The target is a type VI secretion protein from Paraburkholderia sp.

Target sequence: MAAVCLAGLGGCSMLFPSGDKVKWDELTLAASDEANNDSPVAVDVVFVTDKTLLARVAELPASKWFAVRGDLAATFPDSIRYQSWELVPGQRLVVPGEKLRGPRVAGVFVFADYSGPGANRVRVERFNGRLVVQLGDNAFSVSSVK

Starting binder sequence: YEPFYRAYRAFLAQVKSEEAKALLRQHFEAFMENLERKAGRISDAQAQEMFDRFSARIVEVVREHDRQQ

The two are predicted to dock like this:
């Protein structure tokens, strides 16, 4: 019997994993009739698992994110992932929460590809309930509703 | 607006995957509903500009989905 396995098994609760689980029940995306100068708008929900990369993504305006997202995801495939939707003005989409599950995150951002000015980036603070992205005429908001 | 429906049907016939077809239909229906809500508030030229912006973006999005199938 060569295995001197220490009896650390009794009461071994692993310390809490780093990051938060994404537990939204659903995501609703709704675009106003006048959104983005009557043009379709892309929306990305970006899941960042690495705290170091979180700070770098937090500095990007939407215009830069959409320009580099493919390169960033390819360069950091274990740390950055995103899901994309396209909305036409007046459109409403509902995404089941099951489709948003994944590894624990250090942070989540929503970017919207408006043609006008602004960072067009929101950091999501709550990872449960119903996530709502309301795309207004020239800006969007993100909320979580129980 | 029969020309918009004709263009939609022509593009739909080119799309291969059922998922990409559903995406196109969903977006076109949303576009037409919004256009109808604006009827009487916009000119024919404005409606055409809206369709051109919609078409340019959504055709690209749908083709990308279709290629990934």
């Amino acid at each position: 019997m060569a295995a001197v396995c220490l009896a650390g098994l009794g009461g071994c609760s692993m310390l809490f994993p780093s990051g938060d689980k994404v537990k939204w029940d659903e995501l609703t995306l709704a675009a106003s009739d006048e959104a983005n100068n009557d043009s379709p708008v892309a929306v990305d929900v970006v899941f960042v698992t690495d705290k170091t990369l979180l700070a770098r993504v937090a500095e990007l305006p939407a215009s830069k994110w959409f320009a580099v997202r493919g390169d960033l995801a390819a360069t950091f495939p274990d740390s950055i992932r995103y899901q994309s939707w396209e909305l036409v003005p007046g459109q409403r989409l509902v995404v089941p929460g099951e489709k948003l599950r994944g590894p624990r995150v250090a942070g989540v951002f929503v970017f919207a590809d408006y043609s006008g000015p602004g960072a067009n980036r929101v950091r999501v603070e709550r990872f449960n309930g119903r996530l709502v992205v309301q795309l207004g005429d020239n800006a969007f908001s993100v909320s979580s509703v129980k | 607006y029969e020309p918009f429906y004709r263009a939609y049907r022509a593009f739909l016939a080119q799309v291969k995957s059922e998922e990409a077809k559903a995406l196109l239909r969903q977006h076109f229906e949303a576009f037409m509903e919004n256009l109808e809500r604006k009827a009487g508030r916009i000119s024919d030229a404005q409606a055409q500009e809206m369709f051109d912006r919609f078409s340019a973006r959504i055709v690209e999005v749908v083709r990308e989905h279709d290629r990934q199938q």

All structures and binding outcomes here were predicted from models of the binder with its target, and none was measured.

The first mutant combined N34T, R37H and F54L, and was expected to reduce affinity sharply. In the starting design, which served as the template, Asn34 and Arg37 on binder helix 2 held target Asp33 through a backbone hydrogen bond and a salt bridge, respectively. Phe54 on helix 3 rested against target Val88. The smaller replacements may have fallen short of these partners, but the mutant could not be placed reliably.

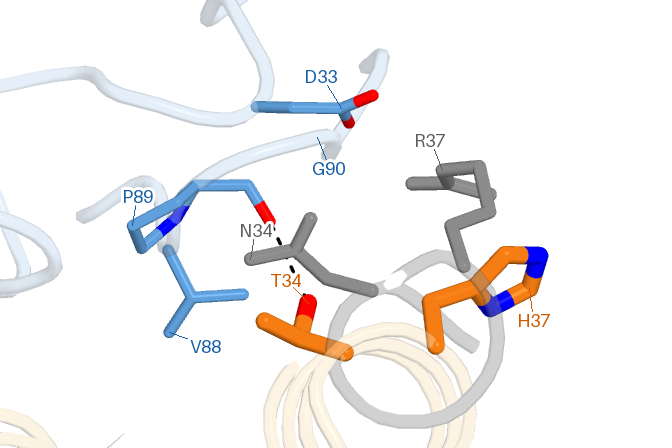
N34T and R37H near target Asp33, Val88, Pro89 and Gly90, with old side chains gray, new ones orange and target residues blue. These views use one predicted model apiece and draw its polar contacts as dashes; only those that persist from model to model count as bonds in the text.

With H27K, N34L and K38S, the design was a much poorer predicted binder. On helix 2, His27 had hydrogen-bonded to the backbone of target Glu86, while Lys38 had paired with target Glu34 and Asp38. Serine has neither the charge nor the reach for those salt bridges, a plausible cost, though no dependable model of the complex emerged.

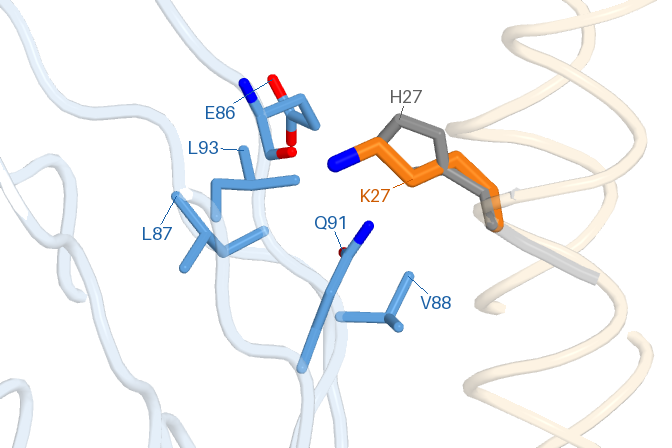
H27K overlaid on the template's pose, near target Glu86, Val88 and Gln91.

H27F, R37K and K38N together were predicted to impair binding severely. The binding position was again uncertain. Lysine kept a positive charge at binder position 37, but asparagine removed the one at 38, which probably left the target's acidic loop of Asp33, Glu34 and Asp38 less well matched.

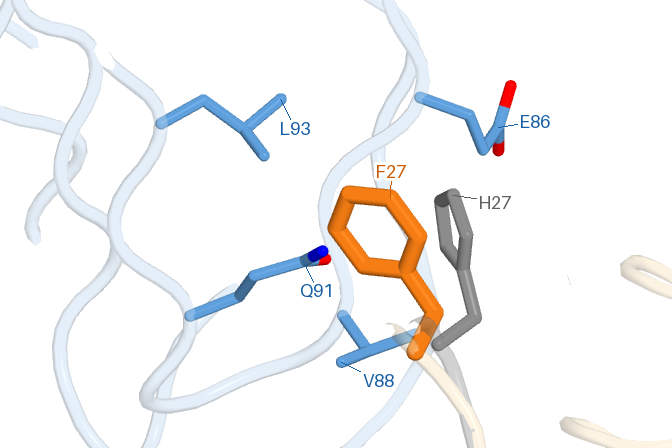
H27F superimposed on the template's pose, beside target Glu86, Val88, Gln91 and Leu93.

Combining R37V, R41G and R57N gave a large predicted loss. Each arginine had formed a salt bridge: Arg37 with target Asp33, Arg41 in the binder's loop with target Glu34, and Arg57 on helix 3 with target Glu86. Neutral replacements cannot supply that attraction, which may be why the model found no convincing arrangement.

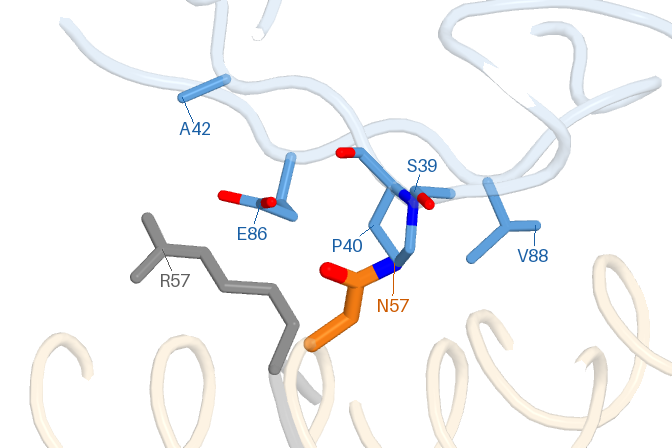
R57N shown in the template's pose, with target Ser39, Pro40, Glu86 and Val88.

The mutant carrying R37S and M50S was expected to be a far weaker binder. Met50 on helix 3 had lain against target Asp38. Two short serines would presumably give up both that packing and the salt bridge to target Asp33, although the resulting complex was too uncertain to confirm it.

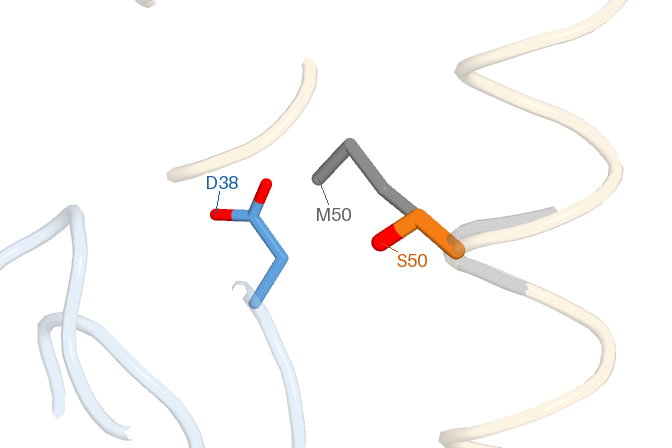
M50S laid over the template's pose, next to target Asp38.

R37N with I58V was also expected to reduce affinity greatly. Ile58 on helix 3 had covered target Pro40 and Val88, and valine offers those nonpolar residues one carbon less. Asparagine meanwhile removed the charge facing target Asp33. With no reliable pose, the two effects could not be separated.

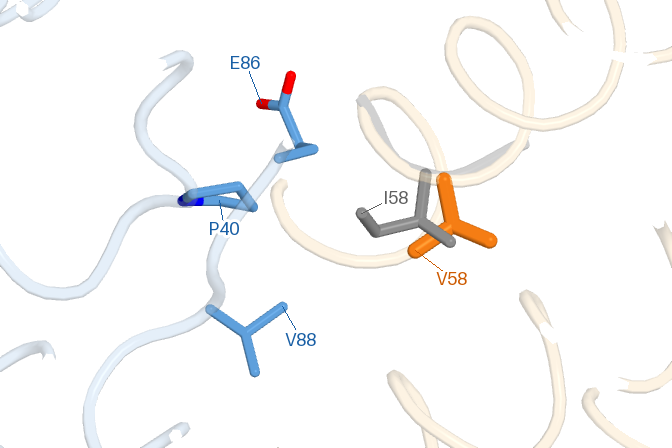
I58V overlaid on the template's pose, near target Pro40, Glu86 and Val88.

F31A, R53L and V61I produced a much poorer predicted binder with no well-defined placement. Phe31 on helix 2 had only grazed target Val88, though it may have supported the binder's own fold. On helix 3, Val61 had leaned on target Glu86, and Arg53 had hydrogen-bonded to the backbone of target Asn37, a bond that leucine's side chain cannot make.

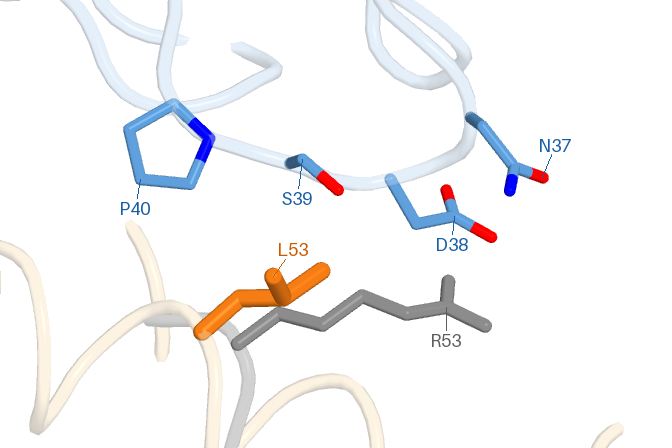
R53L superimposed on the template's pose, beside target Asn37, Asp38, Ser39 and Pro40.

A steep predicted loss followed Q26N, F31L and R37D. Gln26 on helix 2 had just brushed target Gln91 and Leu93, and Phe31 was similarly marginal. Aspartate at binder position 37 would face target Asp33 with a like charge, making repulsion a likely contributor, though the model could not settle the binder's position.

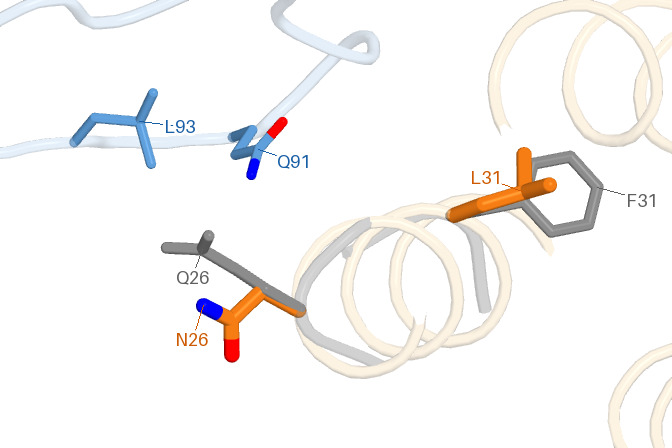
Q26N and F31L shown in the template's pose, with target Gln91 and Leu93.

The combination of A7E, A13P and F54H was expected to enhance affinity. Positions 7 and 13, on helix 1, had no consistent target contact before or after, and His54 sat against target Val88 as phenylalanine had. Elsewhere, binder Asn34 gained a hydrogen bond to the backbone of target Pro89, and binder Arg53 gained one to target Ser39. A small shift in fit may have helped, but no single substitution could be credited. This mutant became the template.

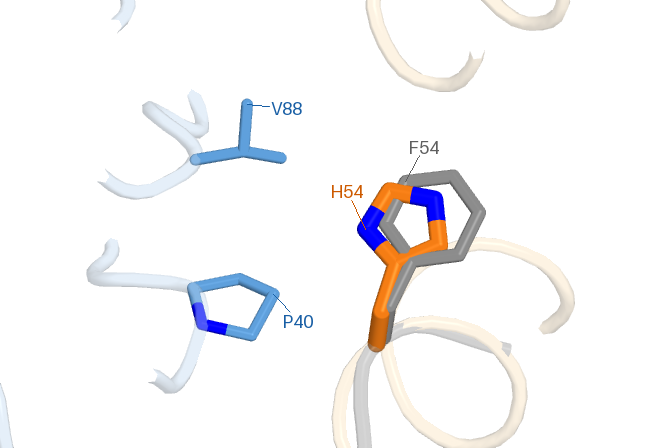
F54H beside target Pro40 and Val88.

R37K, R53L and H54W were predicted to impair binding heavily, and left no trustworthy pose. Leucine could not reproduce Arg53's hydrogen bonds to target Asn37 and Ser39. Lysine has less reach than arginine toward target Asp33, and tryptophan may have been too bulky beside target Val88.

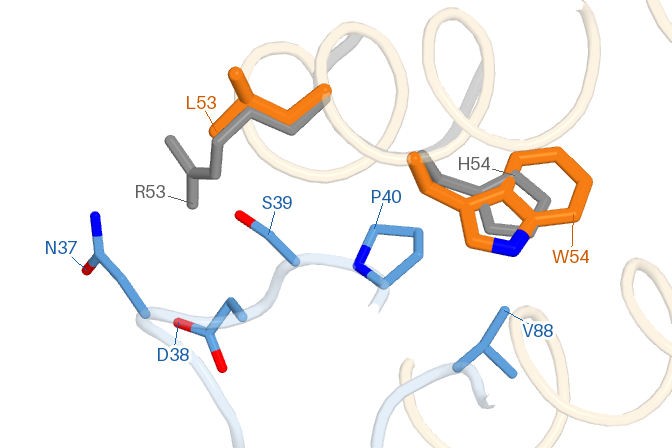
R53L and H54W overlaid on the template's pose, near target Asn37, Ser39, Pro40 and Val88.

P13A, H27L and H54F yielded a better predicted binder. Two of these restored starting residues, with Ala13 still away from the target and Phe54 still against target Val88. Leu27 gave up histidine's hydrogen bond to the target Glu86 backbone but kept the contact with Val88, whose nonpolar side chain plausibly suits leucine. Binder Asn34 also rearranged, trading its hydrogen bond to target Pro89 for packing there, and its packing on target Asp33 for a further hydrogen bond. The new template differed from the start only by A7E and H27L.

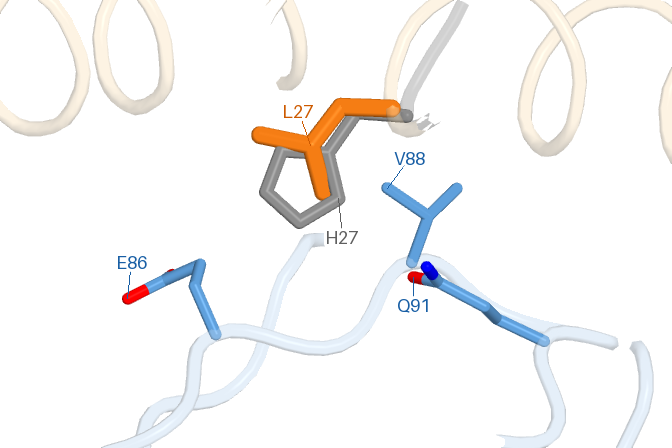
H27L next to target Glu86, Val88 and Gln91.

Q26E with R53Y was expected to be a weaker binder. Glu26 stayed as peripheral as glutamine had been. Tyr53 merely skimmed target Ser39 and Pro40, losing arginine's hydrogen bonds to target Asn37 and Ser39, and binder Lys38 no longer packed against target Asp33. The rigid ring seemed a poor substitute for a flexible hydrogen-bond donor along this loop.

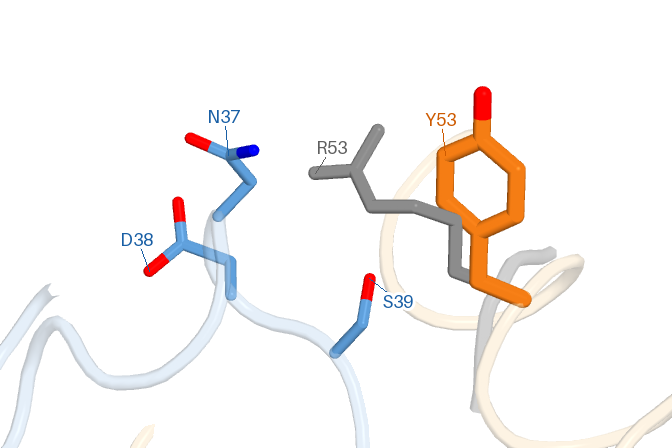
R53Y alongside target Asn37, Asp38 and Ser39.

For L27N, R53Q and F54M, the outcome was a large predicted loss. Leu27 and Phe54 had both pressed against target Val88, and their replacements offered a polar amide and a flexible chain. Glutamine was shorter than Arg53 and uncharged. Any of these might have loosened the fit, and the complex could not be modeled with confidence.

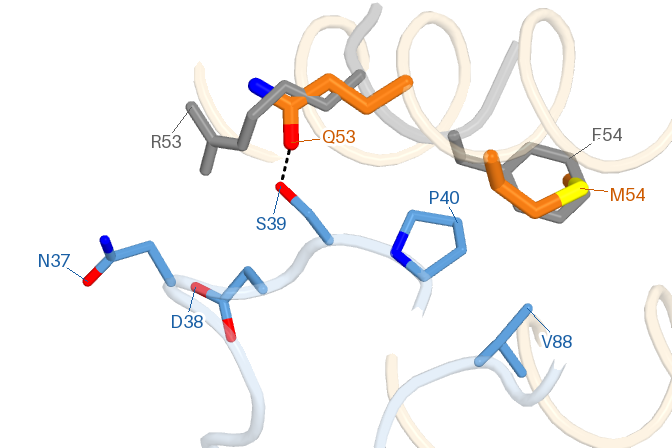
R53Q and F54M near target Asn37, Asp38, Ser39, Pro40 and Val88.

The K38R, R53K and V61M mutant was expected to reduce affinity substantially. Binder Arg38 kept the salt bridges and the backbone hydrogen bond but stopped packing against target Asp33, while Met61 still met target Glu86. Lys53 reached the target Asn37 backbone but lost Ser39, and binder Asn34 exchanged a hydrogen bond to target Asp33 for packing. These modest changes did not fully explain so large a drop.

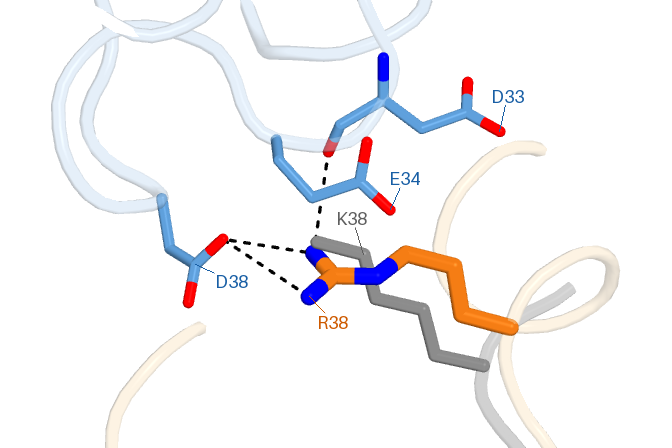
K38R facing target Asp33, Glu34 and Asp38.

L27K, R37L and I58S made a far poorer predicted binder. Lys27 gained a salt bridge and a backbone hydrogen bond with target Glu86 but left Val88. Leu37 only rested on target Asp33 where arginine had paired with its charge, and Ser58 lost isoleucine's contact with target Pro40. Binder Lys38 and Val61 also shed packing contacts. The new charge pair apparently could not offset these losses.

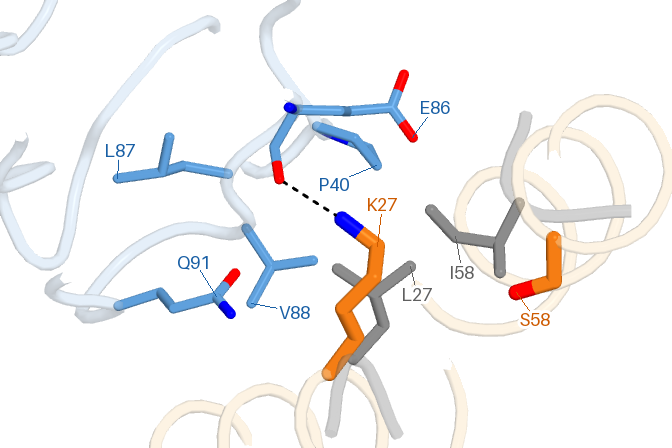
L27K and I58S with target Pro40, Glu86, Leu87, Val88 and Gln91.

Y1W together with F54Y was predicted to improve binding. Position 1, at the binder's tip, made no steady contact with either residue. Tyr54 kept an aromatic ring against target Val88, with no new hydrogen bond evident for its hydroxyl, and binder Asn34 lost its extra hydrogen bond to target Asp33. The contacts therefore did not account for the gain. Both substitutions were carried into the template.

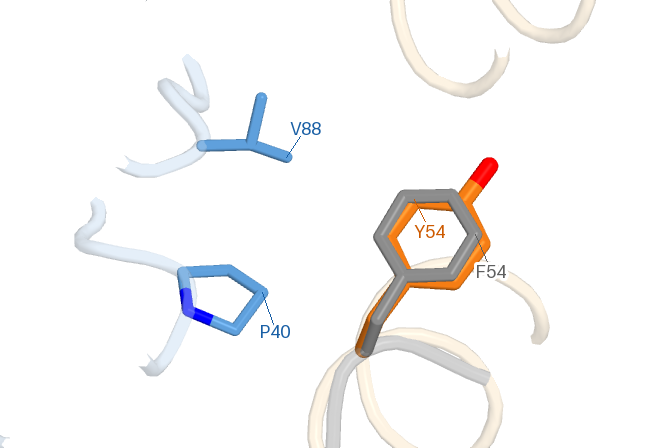
F54Y near target Pro40 and Val88.

Pairing A30V with R53K was expected to give a much weaker binder. Ala30 on helix 2 had fitted against target Gln91, where a branched valine might crowd the interface. Arg53 had bonded to the target Asn37 backbone, which lysine had managed in an earlier mutant. Here there was no credible pose, and the cause remained open.

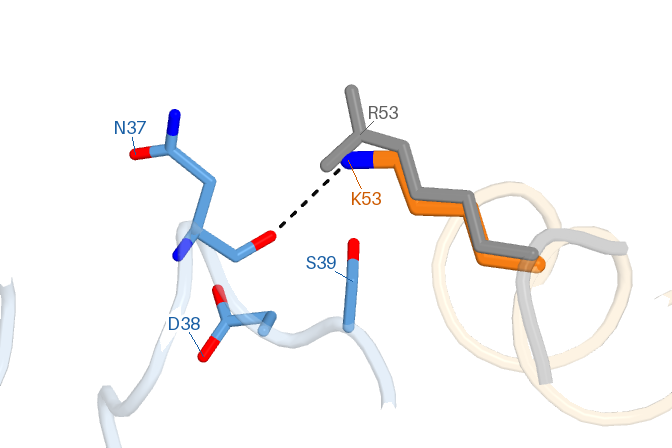
R53K laid over the template's pose, beside target Asn37, Asp38 and Ser39.

R37T and Y54L brought a large predicted loss. Thr37 had no consistent contact in place of the salt bridge to target Asp33, and Leu54 only grazed target Pro40 and Val88, whereas tyrosine had packed against Val88. Binder Leu27 picked up contact with target Glu86, but binder Lys38 lost its packing on Asp33 and Ile58 its packing on Pro40. Shortening side chains on both helices seemed to loosen their neighbors too.

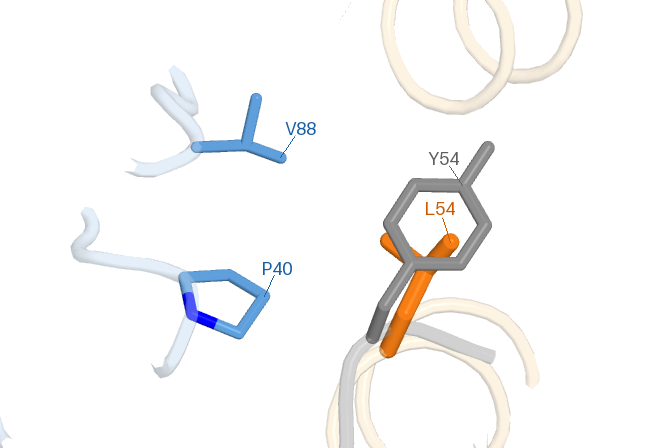
Y54L beside target Pro40 and Val88.

The best design overall carried Y1W, A7E, H27L and F54Y. It was a far better predicted binder than the start, and its interface was modeled with confidence.

Final binder sequence: WEPFYREYRAFLAQVKSEEAKALLRQLFEAFMENLERKAGRISDAQAQEMFDRYSARIVEVVREHDRQQ

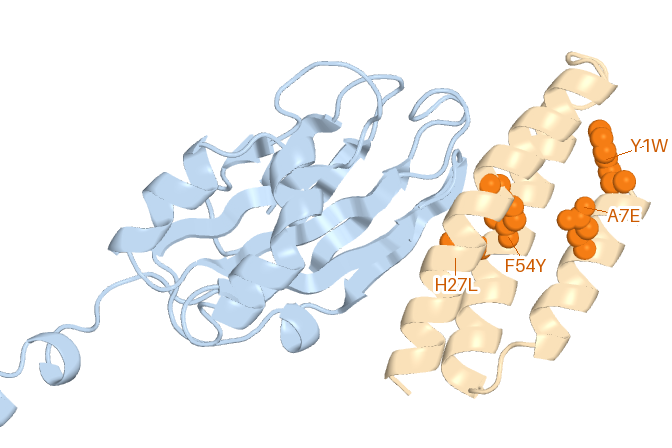
The whole final complex, with the target pale blue, the binder pale orange and side chains that differ from the start as orange spheres.

The predictions favored long, positively charged binder side chains facing the target's acidic residues: Arg37 for target Asp33, Lys38 for target Glu34 and Asp38, and Arg57 for target Glu86, although Arg57 also lay near the like charge of target Arg69. Hydrogen bonds to the target's backbone accompanied these, from binder Asn34 and Lys38 to Asp33 and from binder Arg53 to Asn37. Every mutant that replaced Arg37 or Arg53 was a poorer predicted binder, even with lysine, though each carried other substitutions too.

Around target Pro40 and Val88, the models favored isoleucine at binder position 58 and a single aromatic ring at 54, with tyrosine in the best design. Leucine at 27 came with a predicted gain, so histidine's hydrogen bond there appeared dispensable. Binder Ala30, Met50 and Val61 completed the packing, against target Gln91, Asp38 and Glu86, respectively.

The changes to avoid, as far as these combined substitutions could show, were removing or reversing the positive charges, shrinking the side chains at binder positions 50 and 58, and putting leucine, methionine or tryptophan at 54. The predictions favored keeping the charged and hydrogen-bonding residues intact while adjusting the packing beside target Val88.